How does a small helical protein hold on to a surface where greasy and charged groups lie side by side? Methionines and alanines favor a nonpolar covering, while arginines and carboxylates give up their water reluctantly unless offered a polar partner. That was the problem posed by our target, a rhodanese domain-containing protein from Campylobacter.

The target sequence was: MRKILLLGAAAAMAFAEISTVQVSPEAIKNYEQIVDIRTPAEWMETGVIKGAKTITFNATDKEGFLNELKANVDLKKPVALICRSGRRSAAAAMMIDSPELNIINLDGGMGSLINQGYKTTPYQK

The starting design, a 66-residue minibinder with three helices, was: SKEEELEELKKIFEKLASKPPSSDESFKQLLKLYRYAKKHFDNSEDGKKFIKRIQNIIVYFAEKGD

Co-folded model of the target and the binder:
């Protein structure tokens, strides 16, 4: 049991290194580079944040996702990830975590953002 | 020992994976478990298999609950 408490503490320290921001229409203005990691069907359904890149996260191909990021954003600058509710983007941020990357998880996702009154841009391929 | 620690982590995982997380805190516990296992147990076949199991469940719950 005490080893488990130490595990909890170590995991808490690791999570402290992953930037998480509660999403809002105001908060997204702080990020030049927003990536919507949902599926094409979801982008078509709701629209996207103006100026966001659209790159579906596939957990079975982390290297493919990283290559798409590299092609679409400057990885030396902050990159904010958003999904529907924040779970996929939190998982993505954790799985691609690296000392060289500054990944921000936009918690609450597009669902929370839209519920707060944000007007999305129609998805255009 | 490392072997005992891994078995304790497997027990924690089984409890967390037994049903979809009802809260963000439960989902975050799975993420913490993944990162800890990846850091400390990605050096043996048993550890690598465990890490893969955690990853698969995280992805499943993330897609289902999102």

Every structure and binding effect here was inferred by computation, not observed. At each step, a script mutated the best binder so far, the incumbent, and the variant was compared with it.

## Step 1: Positions 59 and 62

Val59→Met and Ala62→Trp enlarged two residues of helix 3. Val59 had rested on the target's Ala59, and Ala62 against its Arg87 and Arg88. Following these mutations, the binder was predicted to bind less tightly, and the starting design stayed. No reliable bound arrangement emerged, perhaps because this face lacked room for the added bulk.

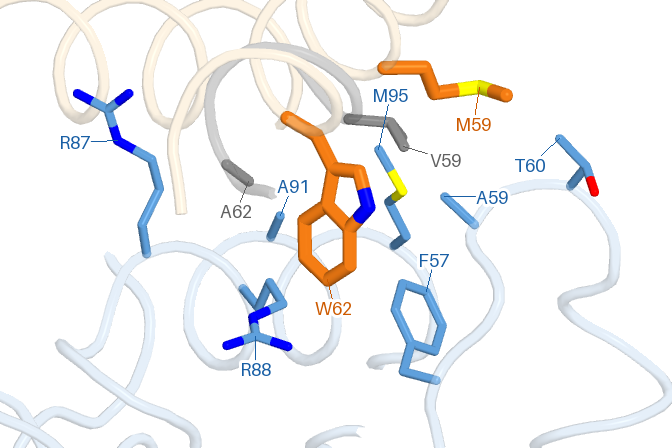
Val59→Met and Ala62→Trp near target Ala59, Arg87 and Arg88, with old side chains gray, new ones orange and target residues blue. Only one of the repeated predictions is pictured each time, with dashes for its possible hydrogen bonds; some don't hold up in repeat predictions, and the text doesn't count them.

## Step 2: Positions 28 and 58

Lys28→Leu changed a helix 2 residue with no lasting partner, and Ile58→Glu a helix 3 residue lying against target Met95. With this pair, predicted binding weakened, and both were dropped. The binder could not be placed with confidence. A carboxylate beside methionine may have been costly, though neither mutation was tested alone.

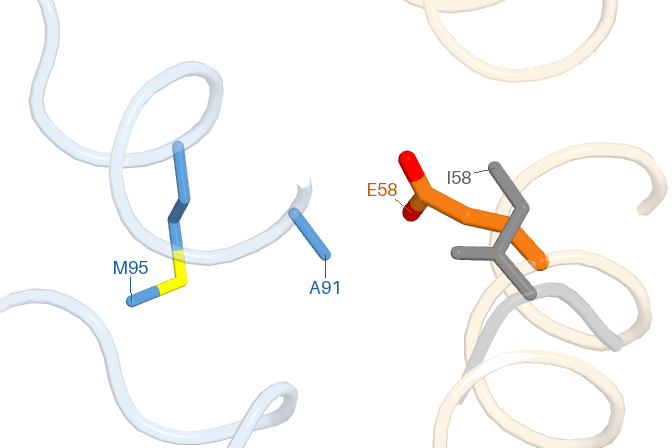
Ile58→Glu with target Ala91 and Met95.

## Step 3: Positions 32 and 59

Next came Lys32→Leu and Val59→Leu. Lys32, in helix 2, had no steady contact, while Val59 touched target Ala59. All told, the variant was expected to bind about as well as the incumbent, which stayed. The binder shifted and Leu59 reached target Met95 as well as Ala59, with no evident net benefit.

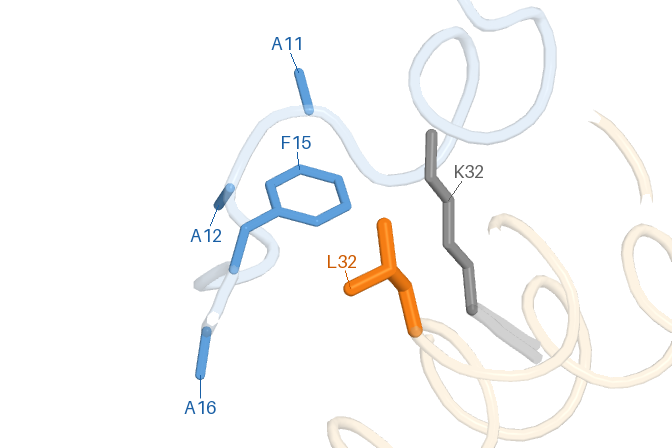
Lys32→Leu with target Ala11, Ala12, Phe15 and Ala16.

## Step 4: Positions 65 and 66

Gly65→Phe and Asp66→Pro rewrote the binder's tail. Gly65 had grazed target Ser85 and Arg87. Asp66 had touched target Cys83, hydrogen-bonded to its Arg84, Ser85 and Arg88, and formed a salt bridge with that last arginine. Following these mutations, the binder was predicted to bind more tightly, and it became the incumbent.

The backbone of Phe65 hydrogen-bonded to target Arg87, and Pro66 lay against target Arg88. The binder also resettled, moving Tyr34 from target Met95 to Met94, and Arg35 onto target Glu17 and Ile18. A stiffer tail or the new seating may have outweighed the lost polar bonds, but neither mutation could be credited separately.

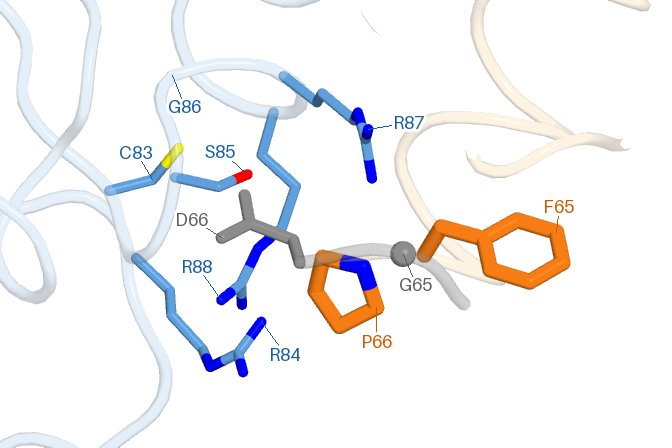
Gly65→Phe and Asp66→Pro beside the target stretch from Cys83 to Arg88.

## Step 5: Positions 27 and 32

Phe27→Trp and Lys32→Trp both fell in helix 2. Phe27 had leaned on target Arg87, while Lys32 by now touched target Met13 and paired with its Glu17. With two tryptophans, computed binding weakened, and they were set aside.

Trp27 still met target Arg87, but Trp32 went to target Leu7 as the binder moved. Salt bridges from Asp24 to target Arg87 and Lys28 to target Asp107 disappeared, suggesting that the rings were accommodated at the expense of charge pairing.

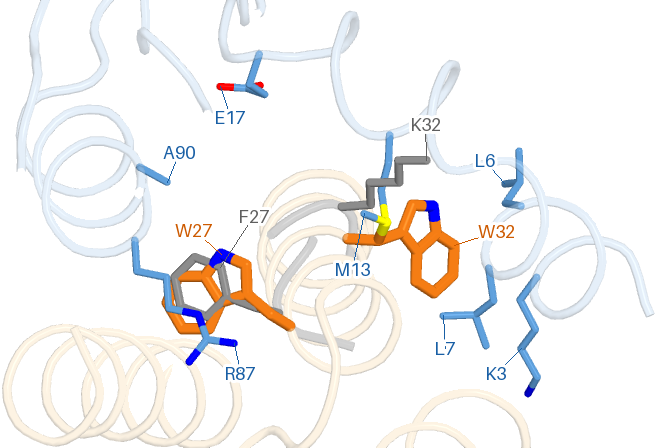
Phe27→Trp and Lys32→Trp with target Leu7, Met13, Glu17 and Arg87.

## Step 6: Position 35

Arg35→Lys shortened a helix 2 residue that had contacted target Ala16, Glu17 and Ile18 and formed a salt bridge with target Asp97. All told, the variant's modelled binding was essentially no different, so arginine stayed. Lysine kept only the Ala16 packing and the salt bridge, hinting that charge mattered more than arginine's reach.

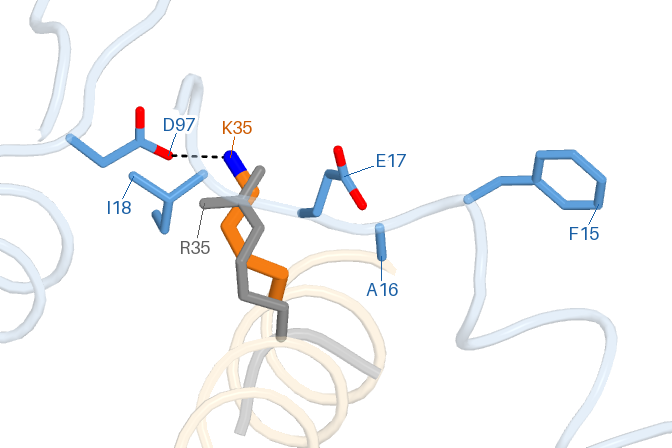
Arg35→Lys with target Ala16, Glu17, Ile18 and Asp97.

## Step 7: Position 55

Gln55→Trp replaced a polar helix 3 residue that sat against target Met94. Following this mutation, the binder was expected to hold the target more tightly, and it took over as incumbent. Trp55 spread across target Ala91, Met94 and Met95. Flexible methionine side chains mold well around aromatic rings, so fuller coverage of this nonpolar patch was the likely reason.

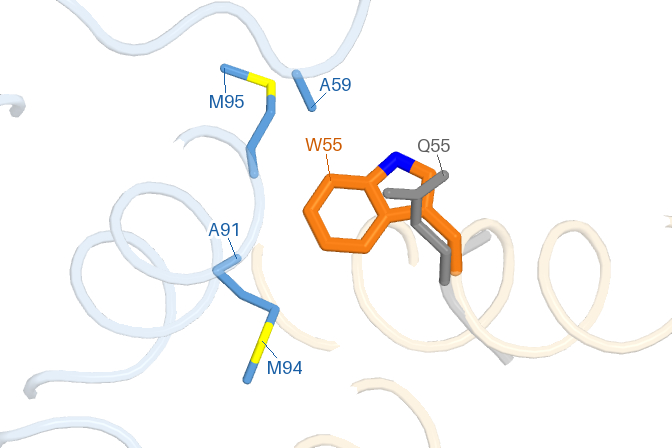
Gln55→Trp with target Ala59, Ala91, Met94 and Met95.

## Step 8: Positions 5 and 33

Glu5→Phe altered a helix 1 residue that brushed target Leu5, and Leu33→Tyr a helix 2 residue resting on target Met13. With these mutations, predicted binding weakened sharply, and neither was kept. Neither ring found a steady partner, and Leu31 lost target Ala90. Possibly tyrosine fitted poorly in leucine's space.

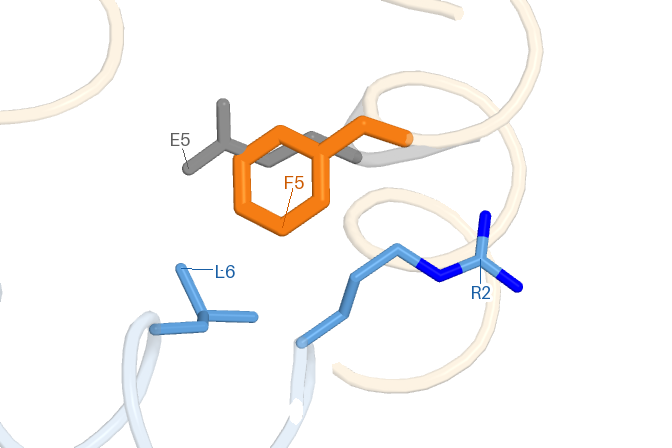
Glu5→Phe with target Arg2 and Leu6, the old binder overlaid on the new pose.

## Step 9: Positions 32 and 66

Lys32→Arg came with Pro66→Ile. The lysine had lain along target Met13 and Glu17, and the proline against target Arg88. All told, the variant was computed to bind more weakly and was discarded. Arg32 paired with target Glu17 and Ile66 moved to target Arg84, while Leu33 lost target Met13. The salt bridge apparently could not offset the altered packing or a looser tail.

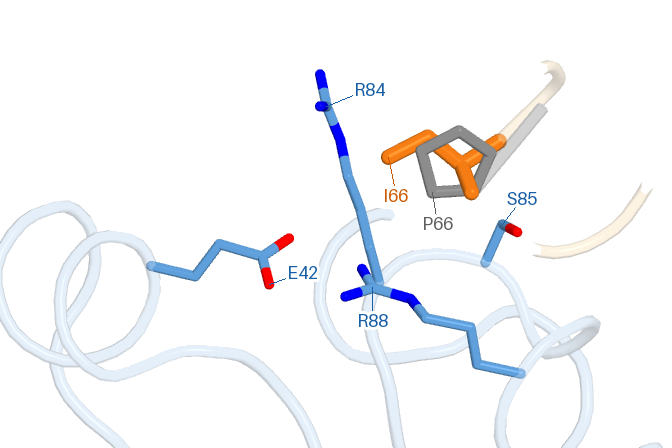
Pro66→Ile with target Glu42, Arg84, Ser85 and Arg88.

## Step 10: Positions 4 and 24

Glu4→Leu changed a helix 1 residue that skimmed target Leu5. Asp24→Glu lengthened a helix 2 acid that paired with target Arg87 while sitting near target Asp107. Following these mutations, the binder was predicted to bind less tightly, so the incumbent stood.

In a shifted pose, Leu4 only brushed target Leu7, and Glu24 lost the salt bridge but remained near Asp107. Keeping the repulsion without the attraction plausibly contributed.

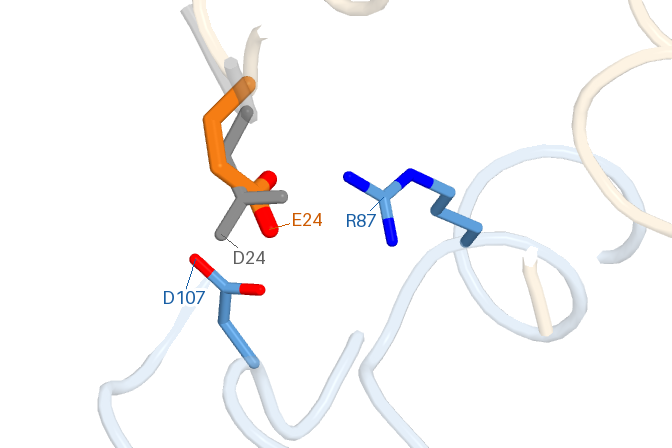
Asp24→Glu with target Arg87 and Asp107.

## Step 11: Positions 8 and 36

Glu8→Met removed a helix 1 charge paired with target Arg2, and Tyr36→Thr a helix 2 ring covering target Ala12 and Met13. With both, modelled binding fell steeply, and they were rejected. The binder moved, Met8 held no contact, and Thr36 merely grazed target Leu7. Threonine was probably too short to replace the ring, although its effect was not isolated.

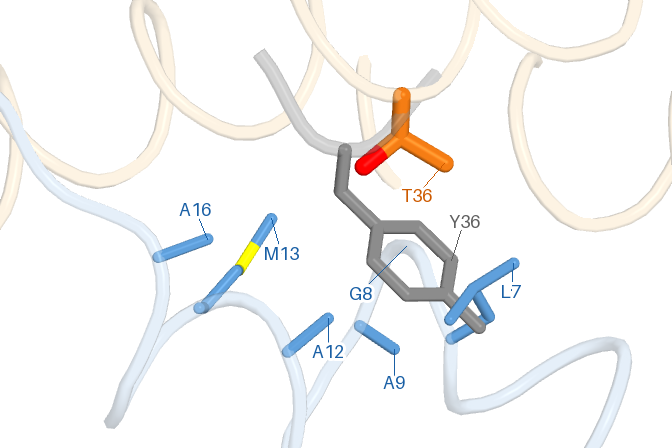
Tyr36→Thr with target Leu7, Ala12 and Met13.

## Step 12: Positions 9 and 29

Leu9→Arg in helix 1 accompanied Gln29→Met in helix 2. Both old residues had lightly touched target Met13, and Leu9 also target Ala9. All told, the variant was expected to bind more weakly and went no further. Neither newcomer engaged the target, and a shift took Lys32 off target Met13 and Glu17. Arginine may have suited this nonpolar stretch poorly.

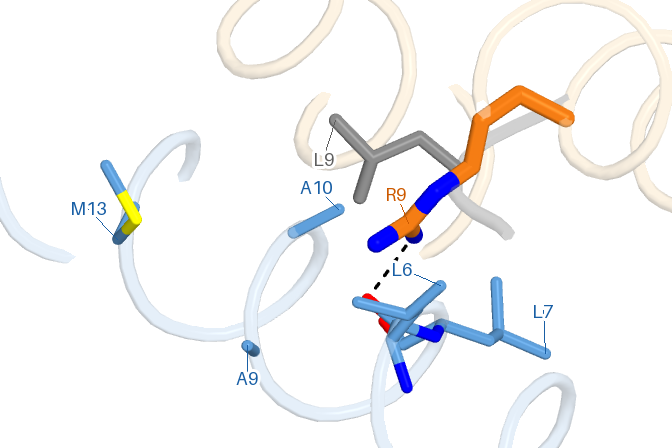
Leu9→Arg with target Leu6, Ala9, Ala10 and Met13.

## Step 13: Positions 8 and 35

Glu8→Ala arrived with a repeat of Arg35→Lys. Glu8 had paired with target Arg2, while Arg35 engaged target Ala16, Glu17, Ile18, Met94 and Asp97. Following these mutations, the binder was predicted to bind more tightly, and both were carried forward.

Ala8 nestled against target Leu5 and Leu6, Ile12 gained target Ala10 and Met13, and Lys35 preserved the salt bridge to target Asp97. Since lysine alone had been neutral in an earlier incumbent, the likelier contributor was alanine, whose small size may have let helix 1 draw closer.

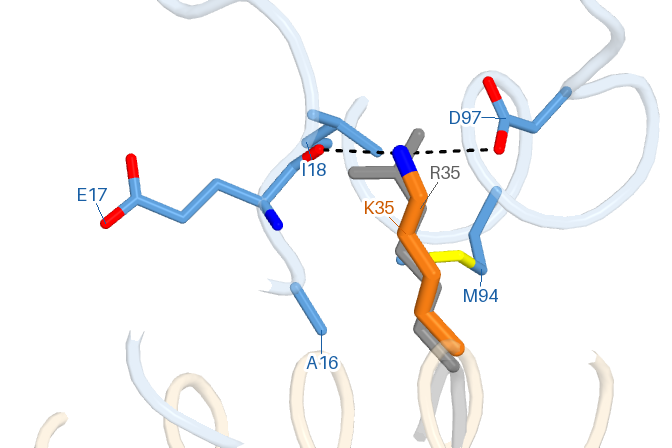
Arg35→Lys with target Ala16, Glu17, Met94 and Asp97.

## Step 14: Positions 22 and 33

Ser22→Tyr changed a loop residue whose backbone hydrogen-bonded to target Arg87, and Leu33→Trp enlarged a partner of target Met13. With this pair, computed binding weakened greatly, and the incumbent remained. Both positions lost contact, and Ala8 left target Leu5 and Leu6. As in step 8, an aromatic residue at 33 looked unfavorable, though again a second mutation clouded the inference.

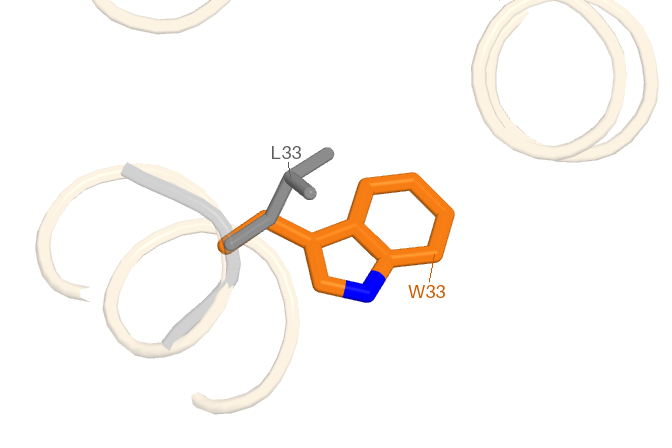
Leu33→Trp, with the old binder overlaid on the new pose and no target residue near enough to draw.

## Step 15: Positions 21 and 65

Pro21→Ala and Phe65→Gly affected a loop and the tail. The backbone of Pro21 had hydrogen-bonded to target Arg87, while Phe65 only skirted target Arg84, Ser85 and Arg87. All told, the variant was predicted to bind more weakly and was dropped. Ala21 lost the hydrogen bond, Gly65 stayed marginal, and helix 1 lost packing. Both mutations allowed more backbone freedom, which may have made ordering the interface costlier.

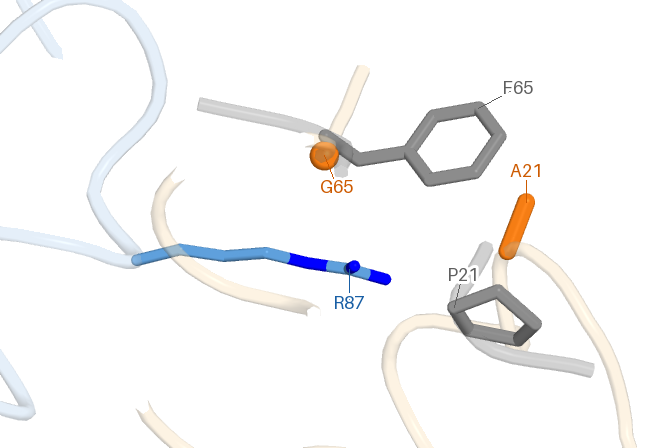
Pro21→Ala and Phe65→Gly with target Arg87.

## Step 16: Position 15

Lys15→Glu reversed a helix 1 charge with no regular partner on the target. Following this mutation, the binder was expected to bind about as tightly as the incumbent, which was retained. Glu15 was equally unengaged, presumably too distant for its charge to matter.

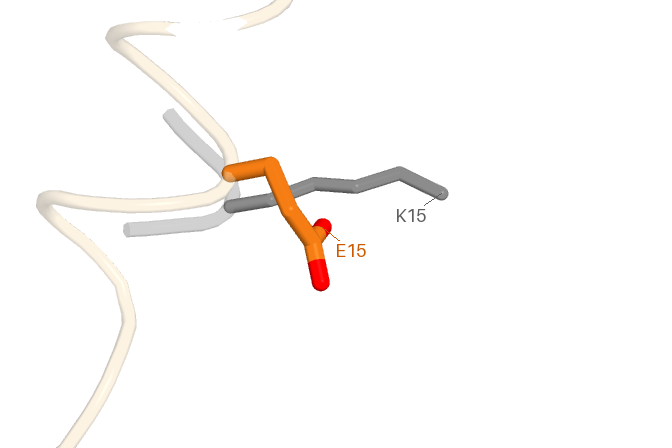
Lys15→Glu, with no target residue within drawing range.

## Step 17: Positions 27 and 58

Phe27→Tyr added a hydroxyl to the ring against target Arg87, and Ile58→Trp enlarged a residue just reaching target Ala91. With these mutations, predicted binding weakened severely, and neither survived. No dependable complex emerged, so contacts could not explain the loss; crowding was one possibility.

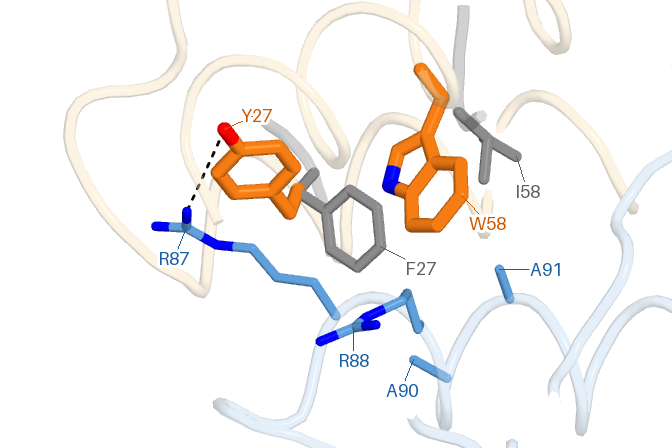
Phe27→Tyr and Ile58→Trp with target Arg87, Arg88, Ala90 and Ala91.

## Step 18: Positions 27 and 32

Phe27→Asp replaced the ring on target Arg87, and Lys32→Phe the salt-bridge partner of target Glu17. All told, the variant was computed to bind far more weakly and was not kept.

Asp27 did pair with Arg87, but the binder shifted, Phe32 settled on target Leu7 and Ala12, and Ala8 lost its packing. The new salt bridge seemed unable to repay the lost ring and the disruption elsewhere.

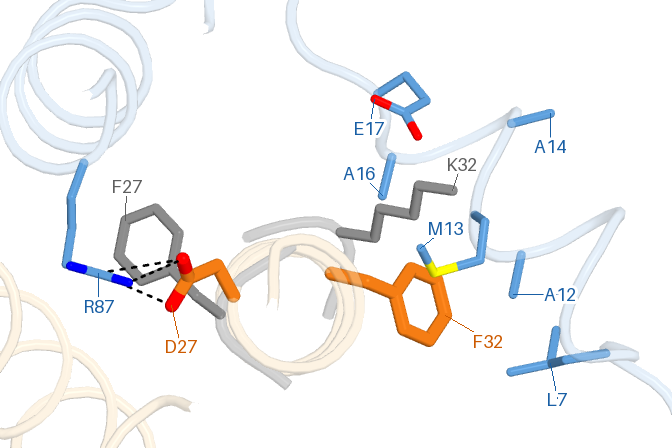
Phe27→Asp and Lys32→Phe with target Leu7, Ala12, Glu17 and Arg87.

## The resulting design

The best design overall came from step 13 and carried Glu8→Ala, Arg35→Lys, Gln55→Trp, Gly65→Phe and Asp66→Pro. It was predicted to bind far better than the start, through a confidently modelled interface.

Its sequence was: SKEEELEALKKIFEKLASKPPSSDESFKQLLKLYKYAKKHFDNSEDGKKFIKRIWNIIVYFAEKFP

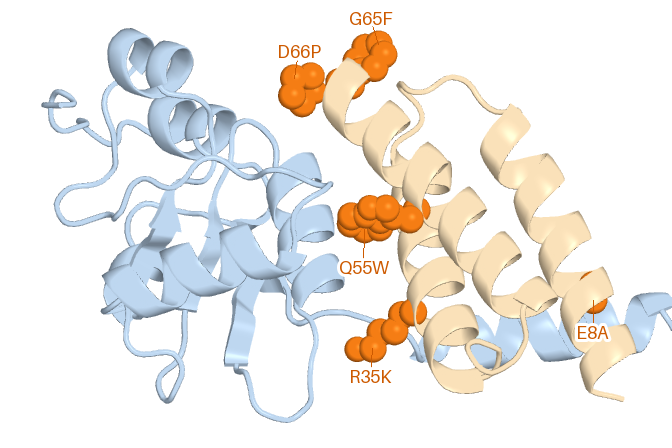
The final complex, with the target pale blue, the binder pale orange and side chains that differ from the start as orange spheres.

So what did this target want? On its nonpolar patches, the predictions favored hydrophobic side chains matched to the available space. Along the target helix from Leu5 to Met13, that meant the binder's small Ala8, aliphatic Leu9, Ile12 and Leu33, and aromatic Tyr36. Over target Ala90, Ala91, Met94 and Met95, it meant Leu31, Tyr34 and the broad ring of Trp55, the only gain traced to a lone mutation.

Around those patches, the predictions favored complementary charges: Asp24 for target Arg87, Lys28 for target Asp107, Lys32 for target Glu17, and lysine or arginine at 35 for target Asp97. Target Arg87 also took the ring of Phe27 and backbone hydrogen bonds from binder residues 21 to 23 and 61, while compact Ala62 and Pro66 met target Arg88.

What to avoid was less certain, because it rested on paired mutations. The predictions leaned against extra bulk at binder positions 33, 58 and 62, charge at 9 or 58, a longer acid at 24, replacing Phe27, shrinking Tyr36, and loosening the loop or tail. They favored adding nonpolar contact where there was room, while keeping the salt bridges of helix 2 in place.